Client: The target is a DUF3299 domain-containing protein from Rhodobacterales. How can a helical minibinder suit a site where acidic side chains lie among hydrophobic ones, mostly on loops?

Target: MSVGKLALATAGVAAATTLSAAEPDAWSLLKEIEITEHVTETEYEVRKSYPPALAEGREIEIEITGYATPALPGEMIQDLLMVSDMGLCPFCGSLEHGATLAVSLAEPIPVIDDQTRLTLRGTLSPVTDPETWQSVVLKNAQIIRN

Starting binder: SKTLVRMAHETKRFAKEAKKFIDRIEENIEKVKNGENVDMAIENILRSLDALEFKAGKFIEKMKELIKKLLQ

Folding the sequences together gives this model.
């Protein structure tokens, strides 16, 4: 009798959130980020230009659905790479090929299969480090739907 | 030159990424030595080696392209 009560509380939160048709989905927001490479005779820099929701160090809470792959092999996984479409390769090419979202889970989970469809909720945060093509990370992410 | 700057960046990026998989391999080797989840530890070593092979291949390919530009 006690086992089902904890699962129901978790499922109830997942069912309540929708992105409206009047607002771009999370993947469309990510595609608005512009990334440019600037190379001189002595320096390498990756510059990012963010839409207003992420500008000036802003972070936003989002829900996003995609296909998740563990970033590193292991029994317990805390870092994922998500893509919007199962046909997209999370590891193929450089960062300028398609939208790949890096995810840091709030708590480790048991290993999942590659390209597992998940809905996550977390804090979308800009990554301004000029050494990386990574432009954002979803921090403290929780699985709200499998 | 700009080509040398790109080569240095690519090398640094590969070294950082490779370190993650090498550390994971070392962790799983210790599990095998201690008899802990041996079958899964071996599987995770193999997966880490496959990831390293893929990333090393991309790194080598890019470096060879940059070297060709440097020699022009």

Consultant: It has to cover nonpolar surface without stranding charges away from water or a partner. All structures and outcomes here are computed, not measured, so real binding may differ.

Client: The start is our first parent sequence. What does A51L do in helix 2, where alanine has no steady target contact?

Consultant: It is predicted to strengthen binding and is carried forward. Leucine rests against target Pro73 and Phe91, probably filling a nonpolar gap, and binder Lys55 gains a hydrogen bond to the Phe91 backbone.

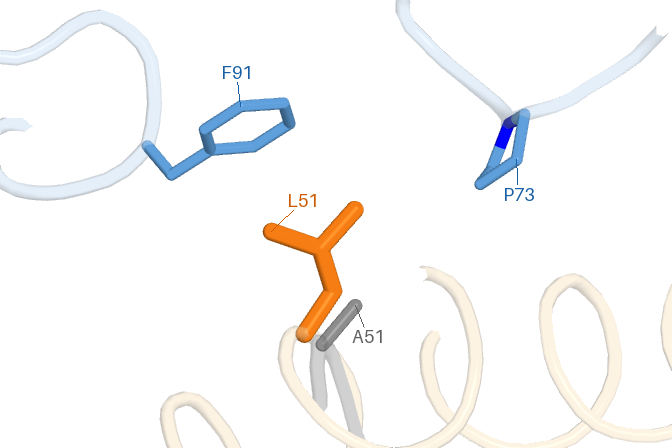
A51L beside target Pro73 and Phe91, with the old side chain gray, the new one orange and target residues blue. Each close-up shows one of several predicted models, with close polar atoms joined by dashes; the text follows the consensus of the predictions, so the two can differ.

Client: And K12Y/F21M in helix 1? Lys12 forms a salt bridge with target Glu131, and Phe21 covers target Leu72 and Pro73.

Consultant: A predicted loss. The replacements only graze Glu131 and Leu72 respectively, and binder Lys16 also loses its Glu131 bridge. Poorer charge pairing and packing may both contribute.

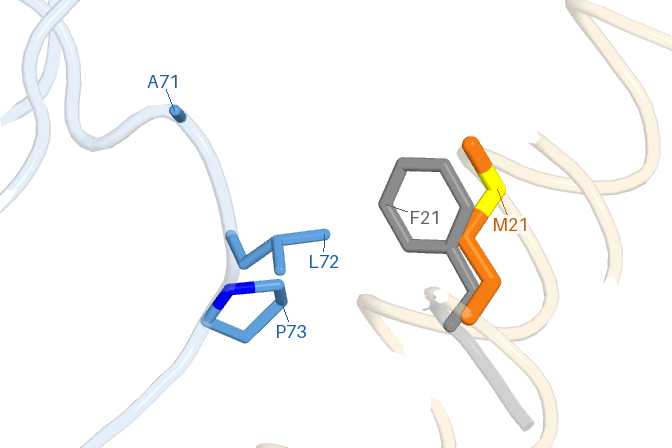
F21M near target Ala71, Leu72 and Pro73.

Client: What about S48T, where the helix 2 serine brushes target Pro73?

Consultant: It is predicted to be tolerated, but is not kept. Threonine meets Pro73 more fully while binder Lys20 leaves target Leu72, possibly an even trade.

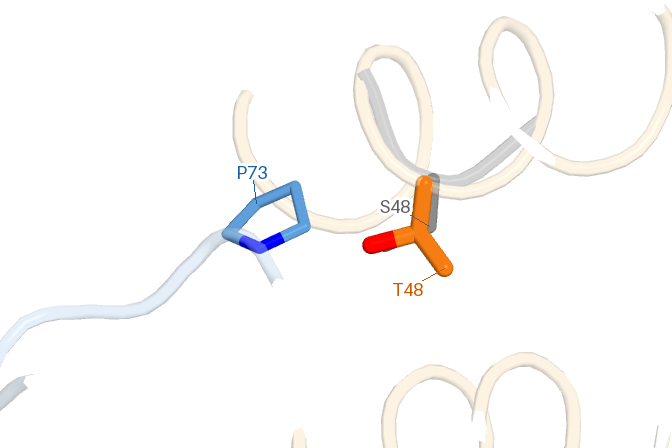
S48T beside target Pro73.

Client: V5A/S48A changes that serine and a helix 1 valine nestled among target Val39, Thr42, Glu43 and Tyr44. What happens?

Consultant: The modelled interaction gets weaker. Binder Ala48 contacts target Pro73, but Leu51 loses it, and Ala5 hardly reaches its neighbors. Lost valine packing is plausible as a cause, though not isolated.

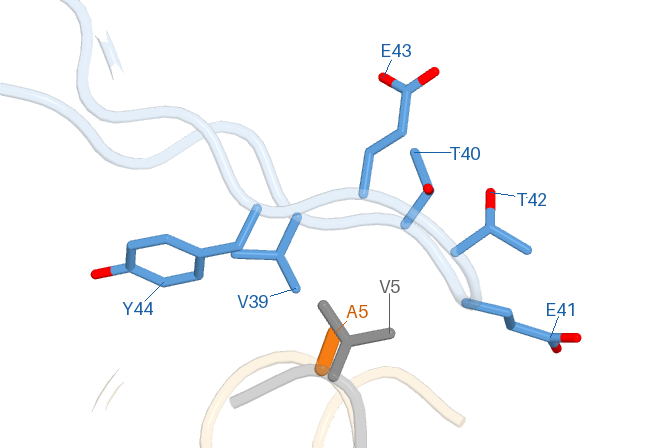
V5A with target Val39 through Tyr44.

Client: How does V5Y/N44Y fare? Besides that valine, it replaces helix 2's Asn44, which lies against target Pro73 and Gly74.

Consultant: It is predicted to weaken binding greatly. The mutant cannot be placed reliably; either ring might be too bulky.

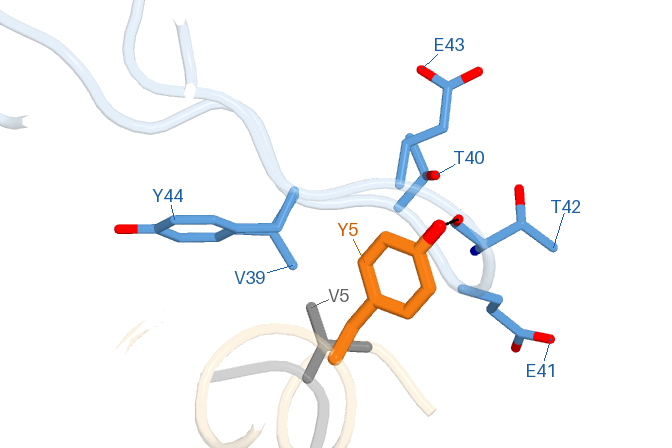
V5Y with target Val39 through Tyr44.

Client: And R6Y/M40H? Helix 1's Arg6 pairs with target Glu37 and touches Val39; helix 2's Met40 contacts target Glu75.

Consultant: The predicted effect is negative. Tyrosine lies against target Glu37 and Tyr44, histidine keeps the Glu75 contact, and binder Arg13 hydrogen-bonds to Tyr44. These may not repay the missing salt bridge.

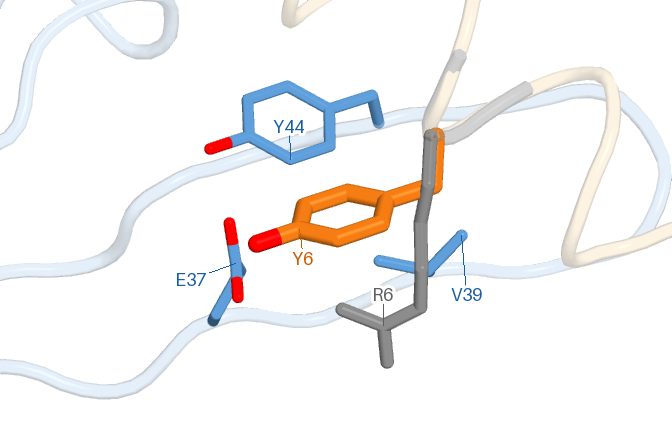
R6Y near target Glu37, Val39 and Tyr44.

Client: What of R13Q/F21I in helix 1? Arg13 has no lasting contact in the parent sequence, while Phe21 covers target Leu72 and Pro73.

Consultant: A predicted gain, so both substitutions join the parent sequence. Glutamine only skims target Glu131, and isoleucine Leu72, while binder Lys20 and Leu51 lose some packing. The contacts do not explain this result.

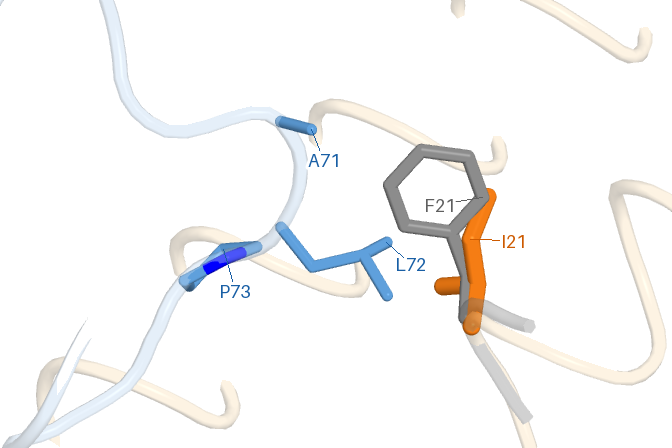
F21I near target Ala71, Leu72 and Pro73.

Client: V5L/R47Y alters the valine on the target's Val39 to Tyr44 stretch and a helix 2 arginine against target Pro73. The result?

Consultant: A large predicted loss. Leucine misses target Tyr44, and binder Lys2 loses a backbone hydrogen bond to target Glu41, although tyrosine retains Pro73 and hydrogen-bonds to target Asp114. Leucine may displace helix 1, but either substitution could be responsible.

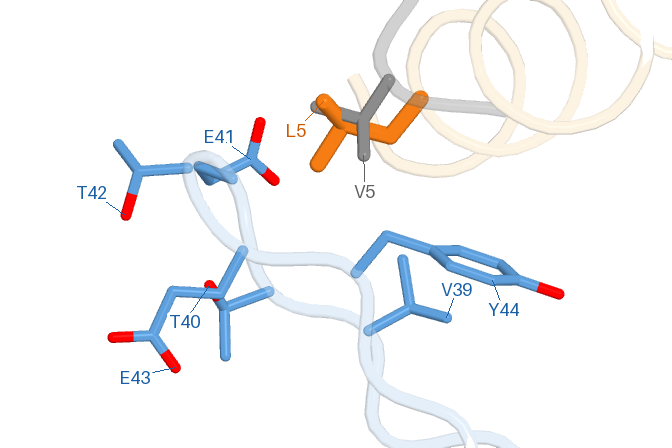
V5L with target Val39 through Tyr44.

Client: And N44I/R47K? Both old residues touch target Pro73, and the asparagine also meets Gly74.

Consultant: The modelled interaction gets stronger, and both are kept. Isoleucine extends the contact to target Glu75, while lysine stays on Pro73. Broader loop coverage may help, though neither substitution is assessed alone.

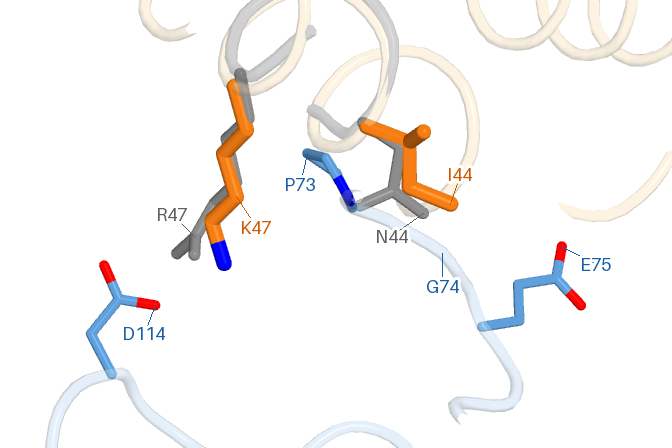
N44I/R47K with target Pro73, Gly74, Glu75 and Asp114.

Client: What about N37H/K55Y? Asn37, in the binder's loop, hydrogen-bonds to target Glu75; helix 2's Lys55 grazes target Phe91.

Consultant: This mutant is predicted to be severely damaging. No dependable arrangement of the complex emerges, so contacts cannot tell us why.

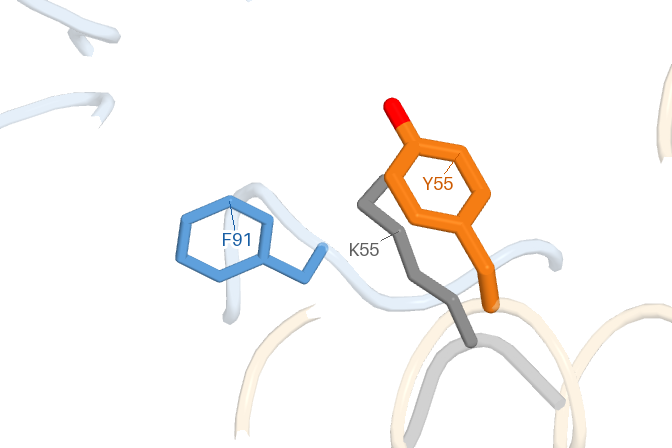
K55Y beside target Phe91.

Client: K2V/N37K replaces that same asparagine and helix 1's Lys2, which leans on target Val39 and Thr40. How does it compare?

Consultant: Predicted binding is about the same, and the parent sequence stays. Valine preserves the packing and the new lysine forms a salt bridge with target Glu75, perhaps offset by binder Ser1 losing its backbone hydrogen bond to target Glu41.

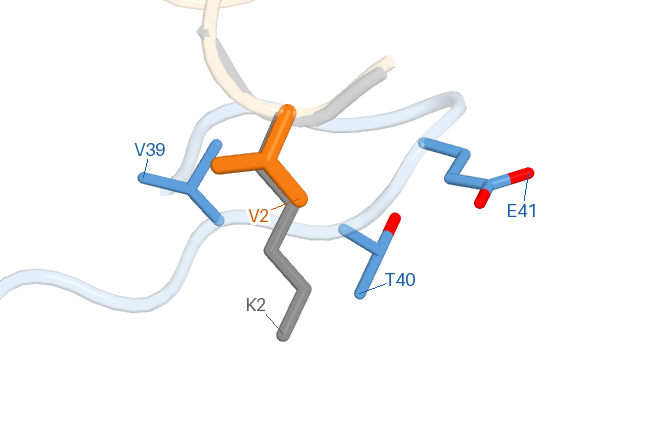
K2V near target Val39, Thr40 and Glu41.

Client: And K31M/M40Y? Helix 1's Lys31 pairs with target Glu75, which binder Met40 also touches.

Consultant: It is predicted to weaken binding. Tyrosine still touches Glu75, but the salt bridge disappears, as do that glutamate's contacts with binder Asn37 and Ile44. Disrupting this cluster is the likely cost.

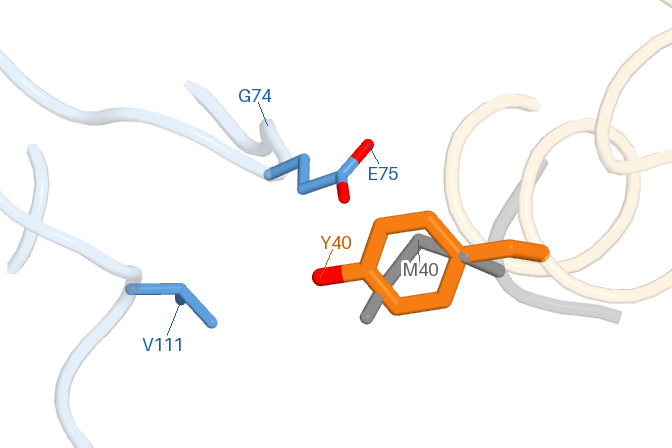
M40Y with target Gly74, Glu75 and Val111.

Client: What does R6W do alone? The arginine now bridges to target Glu37 and lies along Val39 and Tyr44.

Consultant: The predicted effect is strongly negative. The binder's placement becomes uncertain; lost charge and added bulk are both plausible reasons.

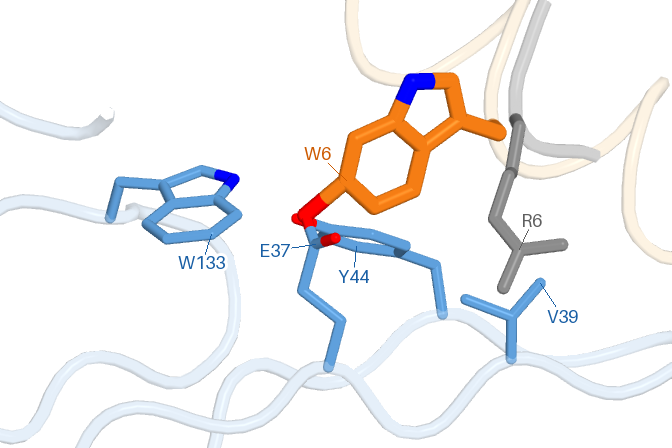
R6W with target Glu37, Val39, Tyr44 and Trp133.

Client: How about K2H/S48Q, at the lysine on target Val39 and Thr40 and the serine brushing target Pro73?

Consultant: The modelled interaction gets much weaker, with no trustworthy geometry. Glutamine might crowd the target loop, but histidine's effect cannot be separated.

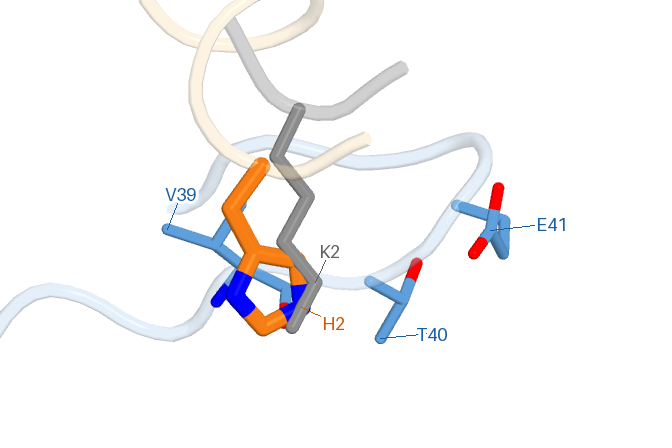
K2H near target Val39, Thr40 and Glu41.

Client: And L51Y, where leucine currently contacts target Phe91?

Consultant: The predicted effect is neutral, so leucine stays. Tyrosine reaches target Leu72, Pro73 and Phe91 and hydrogen-bonds to the Pro70 backbone, while binder Lys47 pairs with target Asp114. The cost of taking polar groups from water may cancel these additions.

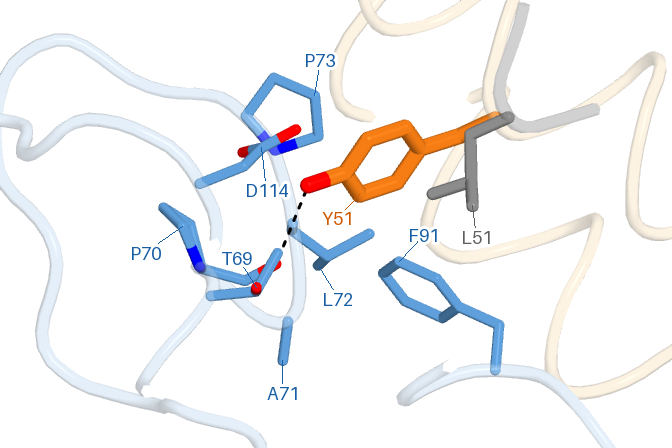
L51Y with target Pro70, Leu72, Pro73, Phe91 and Asp114.

Client: What about R6K, at the arginine contacting target Glu37, Val39 and Tyr44?

Consultant: It is predicted to be tolerated, though not adopted. Lysine keeps only the salt bridge. Since both mutants with aromatics here bring predicted losses, charge seems to matter more than packing.

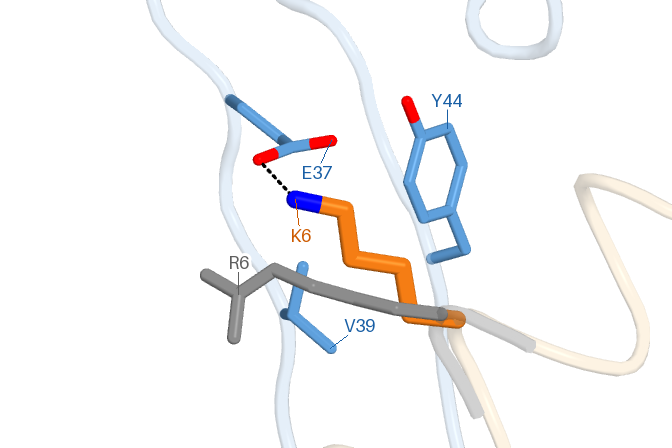
R6K near target Glu37, Val39 and Tyr44.

Client: Which design ranks highest overall?

Consultant: The one carrying R13Q/F21I/N44I/R47K/A51L, with a confidently modelled interface and a large predicted gain over the start.

Its sequence: SKTLVRMAHETKQFAKEAKKIIDRIEENIEKVKNGENVDMAIEIILKSLDLLEFKAGKFIEKMKELIKKLLQ

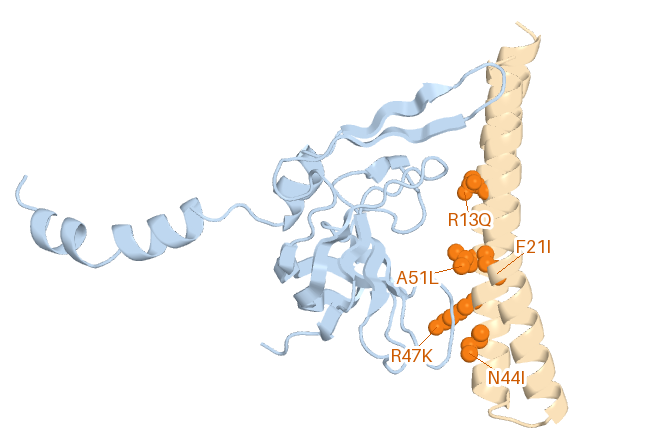
The final complex, with the target pale blue, the binder pale orange and side chains differing from the start as orange spheres.

Client: So what does this target want from a binder?

Consultant: The predictions favor positive side chains facing its glutamates: arginine or lysine at binder position 6 for Glu37, lysines at 12 and 16 for Glu131, and lysine at 31, supported by asparagine or lysine at 37, for Glu75.

They also favor moderately sized aliphatic residues: valine at binder position 5 against target Val39 and Tyr44, isoleucines at 21 and 44 along the target's Leu72 to Glu75 loop, and leucine or tyrosine at 51, joining binder Phe54 on target Phe91. Only A51L shows a predicted gain in isolation.

They argue against removing salt bridges, resizing binder Val5 or putting aromatics at 6, although much of that evidence comes from paired substitutions. Extra contacts alone do not ensure stronger predicted binding.